# Fitting a helical minibinder to Immunity protein 26

The starting design was a helical minibinder of 79 residues, resting mainly by its third helix against the loops and short helices of Immunity protein 26 from Sphingobacterium.

Target sequence: MKIPIKLGTYFVVDLEDYYVFGRIIEDYIFVFFDFQSSKEDIDLDVLLEKNILFSIHVGWAAITSKRWKVLAIKPLEEKFKIATPFFVQEIGNDDLCWIDYNGIRNQVTKSECFGLERLATWNAIHVEQRIRDHYDGKPNMYLLGLMLR

Starting design: MSEVDKELLQLIKELKRFANSVEFSEEGAELLEKLVNLLEEHKNKIDPELVELAQEVYEEVYITYYNEEVEERFKKVMQ

The binder's Ile63 sat among the target's Trp122, His126, Tyr142 and Leu146. Its Lys16, Leu53, Val57 and Glu60 surrounded the target's Ile91, while Glu59 and Glu60 formed salt bridges with target arginines. All structures and outcomes here were computed, and none was tested by experiment. Each mutant was compared with the template, meaning the best design so far. Edits always refer to binder residues.

## 1. Lys16Glu/Glu56Asp/Val57Met

The modelled interface deteriorated sharply, and no reliable pose emerged. Lys16, in helix 1, had paired with the target's Glu90, so reversing its charge may have turned attraction into repulsion. The helix 3 edits, which altered side chains touching the target's Arg149 and Ile91, could also have contributed.

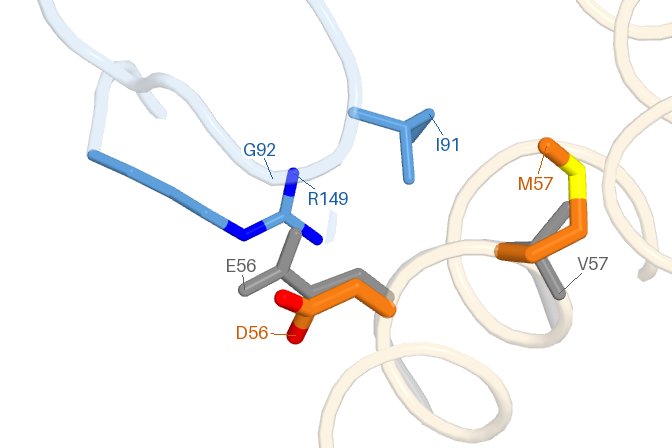
Glu56Asp and Val57Met with target Ile91, Gly92 and Arg149, showing old side chains in gray, new ones in orange and target residues in blue. Here and below, any dashes link polar atoms that lie close in one sampled model; the text goes by what most predictions agree on, which may be fewer bonds.

## 2. Glu60Gln/Ile63Lys

This pair caused a large deterioration in the modelled interface. Gln60 kept its packing but lost the salt bridges to the target's Arg118 and Arg149. Lys63 lost contact with the target's His126 and brought a charge among largely nonpolar side chains, a likely cost.

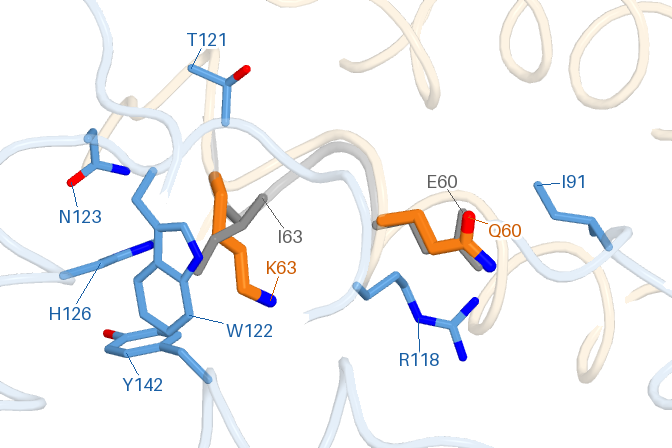
Ile63Lys and Glu60Gln with target Arg118, Trp122, His126 and Tyr142.

## 3. Val22Asn/Ile63Tyr

The modelled interface deteriorated severely, leaving the binder's placement uncertain. Val22, in a loop, had rested on the target's Tyr28, and asparagine made that position polar. Tyrosine may have been too bulky for the site that held Ile63.

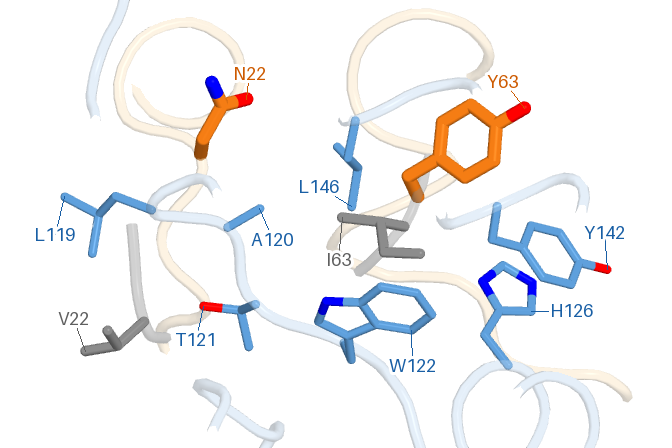
Ile63Tyr and Val22Asn with target Thr121, Trp122, His126 and Tyr142.

## 4. Glu23Gln/Leu53His

Here the modelled interface deteriorated greatly. Gln23, in the loop, gained contact with the target's Tyr28, and His53 touched the target's Gly92 as well as Ile91. These additions do not explain the decline, although a polar ring may suit Ile91 less than leucine did.

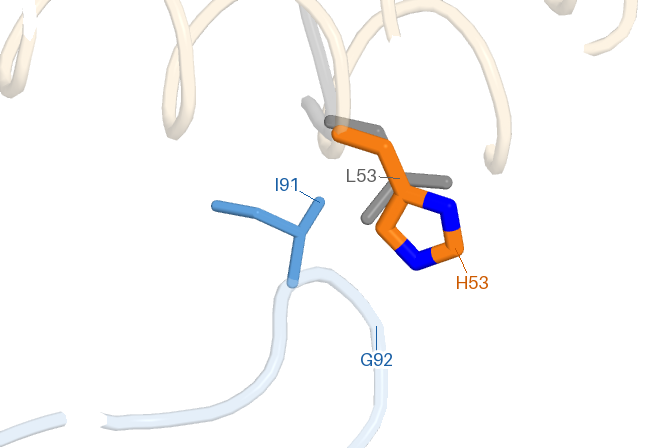
Leu53His with target Ile91 and Gly92.

## 5. Leu53Lys/Tyr66Val

A steep deterioration followed, with no dependable model of the interface. Lysine put a charge where Leu53 had met the target's Ile91. Valine removed the ring that had lain against the target's Asn123, Ile125 and His126, just beyond the binder's helix 3. Either could have mattered.

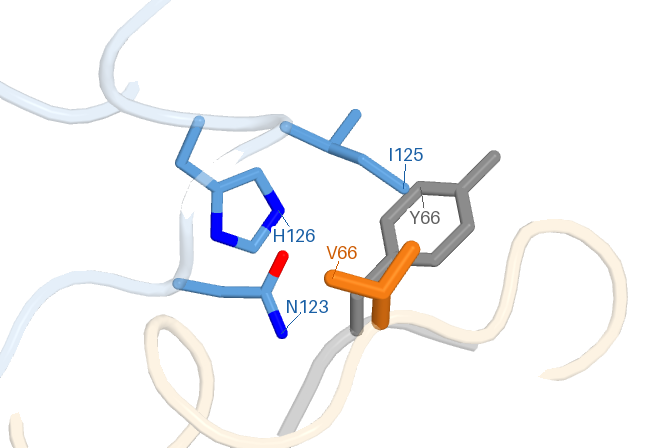
Tyr66Val, laid onto the template's pose, with target Asn123, Ile125 and His126.

## 6. Asn20Gln/Glu23Lys

With these loop edits, the modelled interface deteriorated. Residue 20 left the target's Leu119 for Val88 and a hydrogen bond to Arg105, while Lys23 reached the target's Tyr28. Helix 3, however, lost Val57's packing and backbone hydrogen bonds from Ile63 and Thr64, which perhaps outweighed the gains.

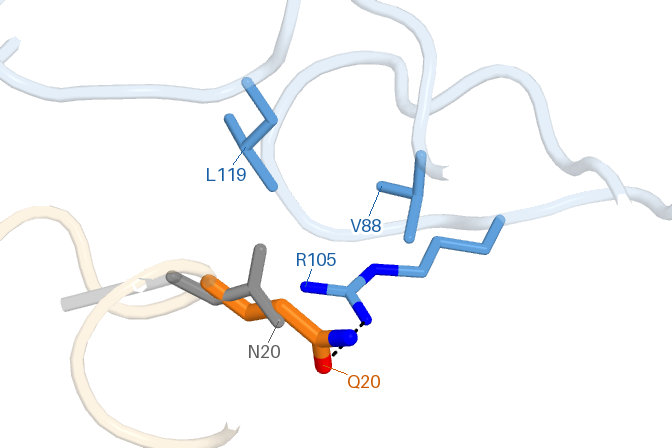
Asn20Gln with target Val88, Arg105 and Leu119.

## 7. Val22Ile/Tyr66Phe

The modelled interface deteriorated heavily, and the binder found no convincing position. The edits merely added a methylene beside the target's Tyr28 and removed a hydroxyl near its His126. The old contacts offer no clear explanation.

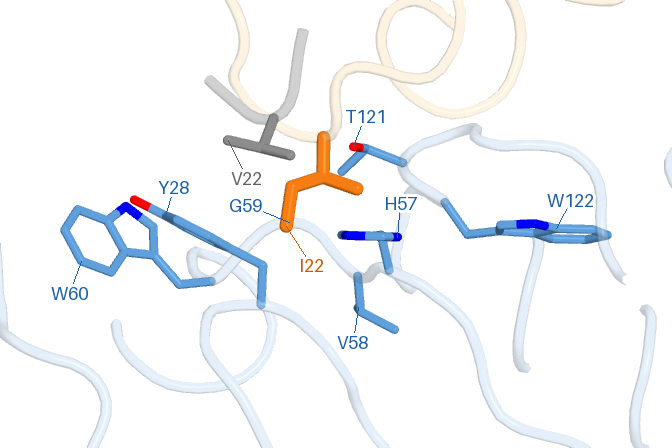
Val22Ile, laid onto the template's pose, with target Tyr28, Trp60 and Thr121.

## 8. Glu23Pro/Leu53Glu/Tyr66Phe

Again the modelled interface deteriorated drastically, without a trustworthy pose. Proline constrained a loop position that had scarcely met the target, and glutamate placed a charge beside the target's Ile91. Phe66 had now appeared in two such mutants, though never alone.

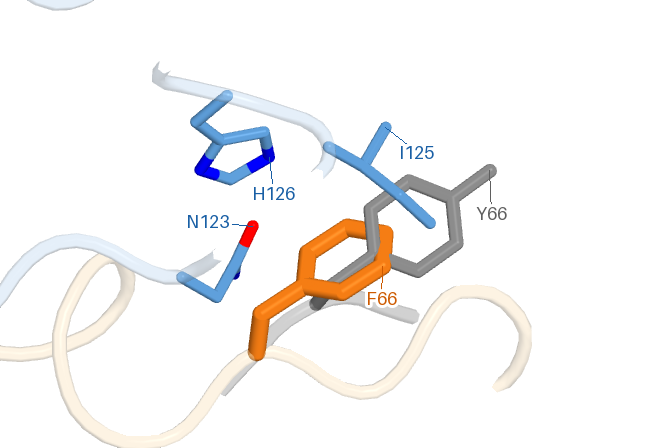
Tyr66Phe with target Asn123, Ile125 and His126.

## 9. Glu56Gln/Glu60Gln

The modelled interface improved, and this mutant became the template. Glu56 had lain near the target's like-charged Asp94, whereas Gln56 packed on the target's Ile91 and hydrogen-bonded to its Gly92 backbone. Gln60 traded its salt bridges for a hydrogen bond to the target's Arg118 and packing on Leu146.

Neutral amides plausibly suited this mixed polar and nonpolar surface. Since Glu60Gln also occurred in mutant 2, Ile63Lys now looked the likelier cause of that decline.

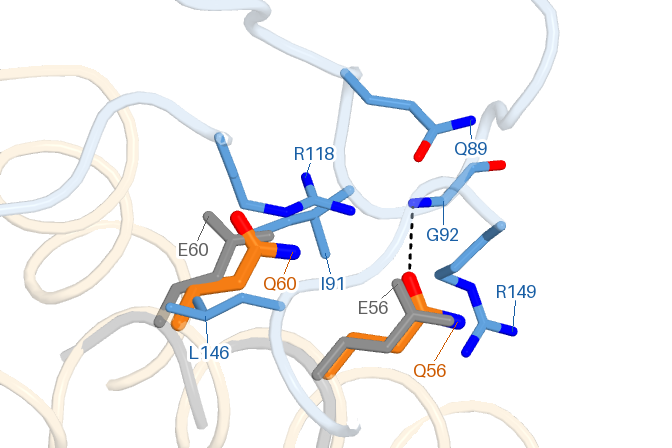
Glu60Gln and Glu56Gln with target Ile91, Gly92, Arg118, Leu146 and Arg149.

## 10. Asn20Lys/Glu59Leu/Ile63Pro

These edits made the modelled interface deteriorate sharply. Lys20 gained a salt bridge to the target's Glu90, and Leu59 stayed on its Gly145. Pro63, however, no longer packed against the target's Trp122, His126 or Tyr142, probably the greater loss.

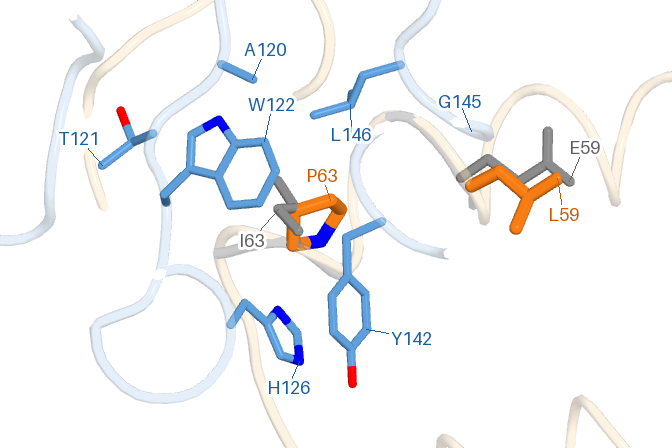
Ile63Pro and Glu59Leu with target Trp122, His126, Tyr142, Gly145 and Leu146.

## 11. Val22Thr/Leu53Ile/Tyr66Asp

The modelled interface improved, and all three edits were carried into a new template. Thr22 only grazed the target's Thr121, giving up valine's contacts with His57 and Leu119. Ile53 shifted from the target's Ile91 to Gly92, and Asp66 stayed against its Ile125.

Nearby, the binder's Asn20, Ser21 and Tyr62 regained contacts with the target's Leu119, Thr121 and His126, respectively, though some hydrogen bonds disappeared. The binder may have settled better overall, but no single edit could be credited.

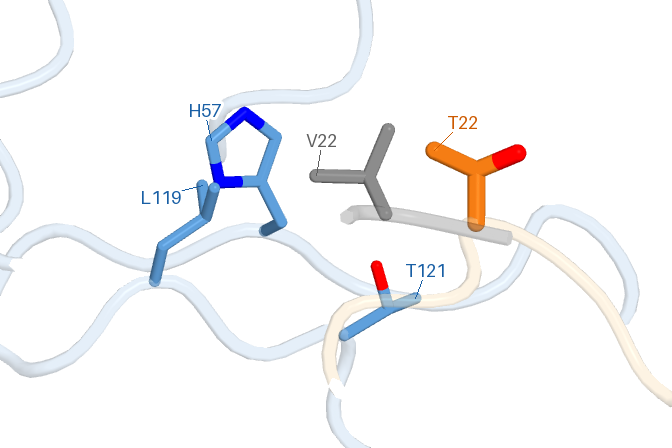
Val22Thr with target His57, Leu119 and Thr121.

## 12. Asn20Lys/Glu33Lys/Ile63Pro

The result was a major deterioration of the modelled interface. Lys20 loosened the contact with the target's Leu119, while position 33, in helix 2, had no stable contact before or after. Pro63 again gave up the aromatic packing despite making backbone hydrogen bonds, suggesting that those bonds could not replace it.

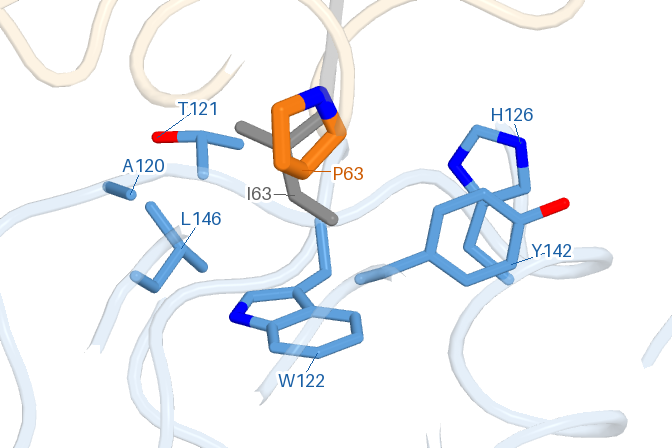
Ile63Pro with target Trp122, His126, Tyr142 and Leu146.

## 13. Ile63Met/Asp66Ser/Glu71Ala

The modelled interface deteriorated by a wide margin. Met63 kept isoleucine's partners, but Ser66 left the target's Ile125, and Ala71, in helix 4, lost both packing and a hydrogen bond with its Tyr142. The binder's Thr64 and Tyr65 also lost backbone hydrogen bonds, so the cost may have lain around position 63 as much as at it.

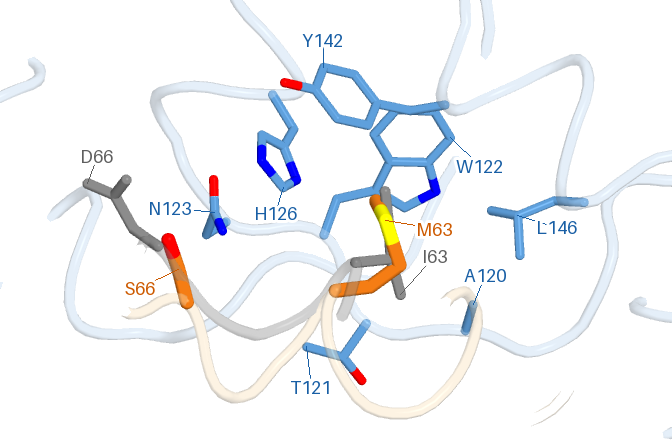
Ile63Met and Asp66Ser with target Trp122, Asn123, His126 and Tyr142.

## 14. Gln60Tyr/Thr64Asn

This time the modelled interface plainly deteriorated. Tyr60 kept glutamine's packing partners and hydrogen-bonded to the target's Arg118. Asn64, ending helix 3, stayed against the target's Thr121 but lost the bond to Asn123. The binder's Lys16 and Glu59 also lost contacts, hinting that the larger side chains shifted the fit.

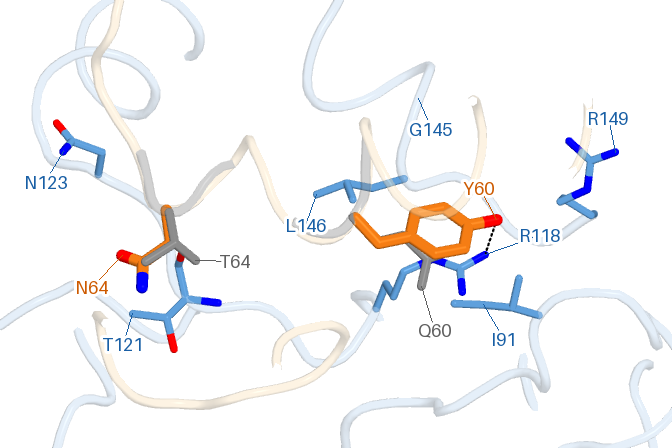
Gln60Tyr and Thr64Asn with target Ile91, Arg118, Thr121 and Asn123.

## 15. Ala19Leu/Glu71Asp

The modelled interface was essentially unchanged, and the template was kept. Leu19, in the loop, packed on the target's Ile91, which alanine had only brushed. The shorter Asp71 hardly reached the target's Tyr142, and the binder's Lys16 and Gln56 lost polar contacts. Gains and losses may have cancelled.

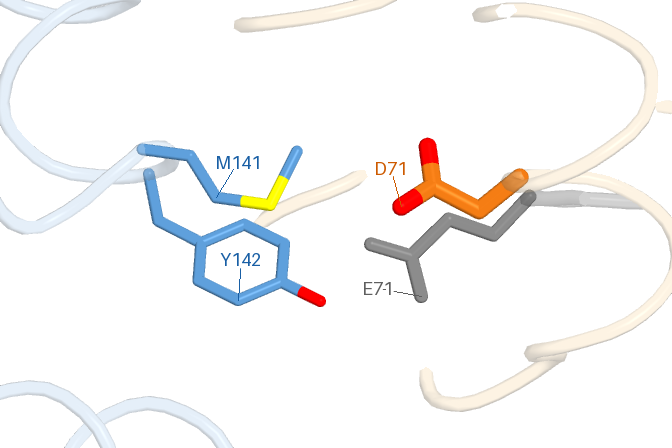
Glu71Asp with target Met141 and Tyr142.

## 16. Glu59Tyr/Gln60Arg/Asp66Asn

Deterioration of the modelled interface followed. Tyr59 added packing on the target's Met141, and Asn66 hydrogen-bonded to its His126. Arg60 bonded to the target's Gln89 backbone, but left Leu146 and brought positive charge close to Arg118, a plausible penalty.

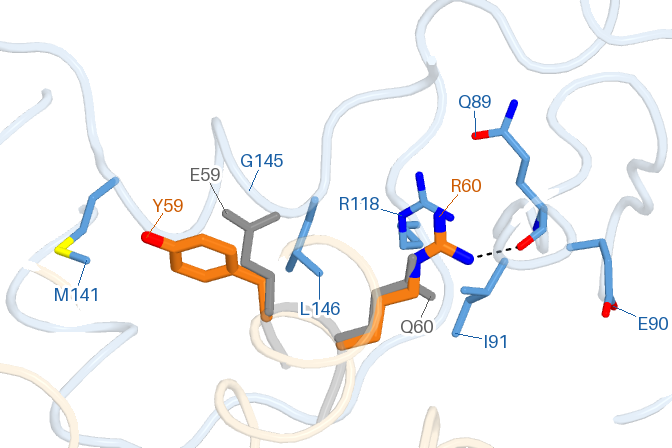
Gln60Arg and Glu59Tyr with target Gln89, Arg118, Met141 and Leu146.

## 17. Glu52Asp/Gln56Asp/Glu59Ala

The modelled interface held about level, so the template stayed. Asp52 preserved a salt bridge to the target's Arg149, and Asp56 formed another in place of its hydrogen bond to Gly92. Ala59 still touched the target's Gly145. This face of helix 3 appeared to tolerate shorter side chains.

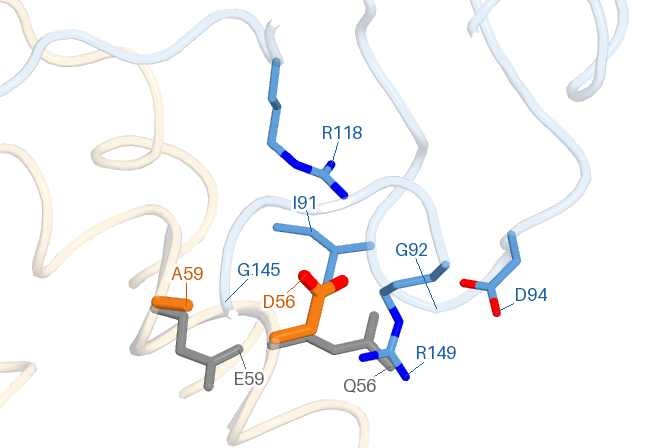
Gln56Asp and Glu59Ala with target Gly92, Asp94, Gly145 and Arg149.

## 18. Thr22Pro/Tyr62Lys/Asp66Trp

The modelled interface deteriorated greatly. Pro22 reached the target's Tyr28 and Trp60, while Trp66 packed on its His126 and Tyr142, the rings that the binder's Tyr62 had covered and Lys62 largely abandoned. The binder's Glu52, Glu59 and Gln60 all lost contacts, suggesting that helix 3 had been displaced.

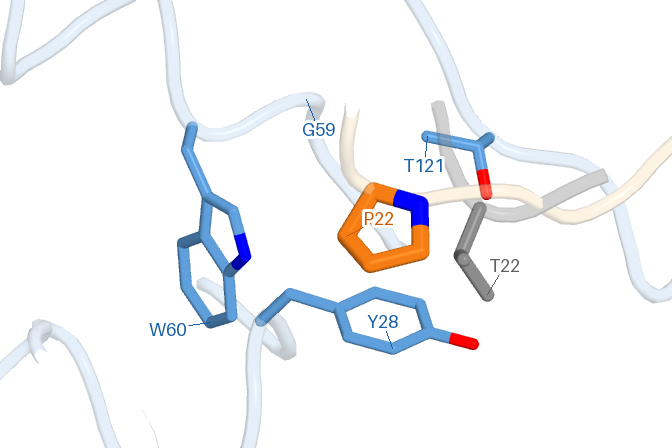
Thr22Pro with target Tyr28, Gly59, Trp60 and Thr121.

## What the target favors in a binder

The best design was mutant 11, which carried Val22Thr/Leu53Ile/Glu56Gln/Glu60Gln/Tyr66Asp. Its interface was predicted with confidence and was far better than the starting one.

Final design: MSEVDKELLQLIKELKRFANSTEFSEEGAELLEKLVNLLEEHKNKIDPELVEIAQQVYEQVYITYDNEEVEERFKKVMQ

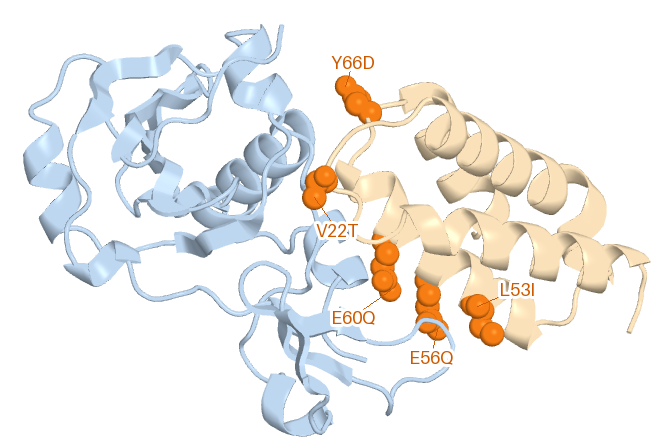
The final complex, with the target in pale blue, the binder in pale orange and side chains that differ from the start as orange spheres.

The predictions favored an interface centred on the binder's Ile63, set among the target's Trp122, His126, Tyr142 and Leu146. Tyr62 and Glu71 flanked it, while Thr64 and Tyr65 supplied hydrogen bonds involving the backbone. Every mutant replacing Ile63 fared far worse, although each carried other edits.

Around the target's Ile91 and Gly92, the models favored aliphatic residues at binder positions 53 and 57, glutamines at 56 and 60, and Lys16 facing the target's Glu90. An acid at 52 paired with the target's Arg149. Thr22 and Asp66 served in the loops, while shorter side chains at 52, 56 and 59 were tolerated together.

Though none was tested alone, the changes the predictions argue against are polar or charged residues at 53, arginine or tyrosine at 60, charge reversal at 16, and new peripheral contacts gained at the expense of helix 3's packing.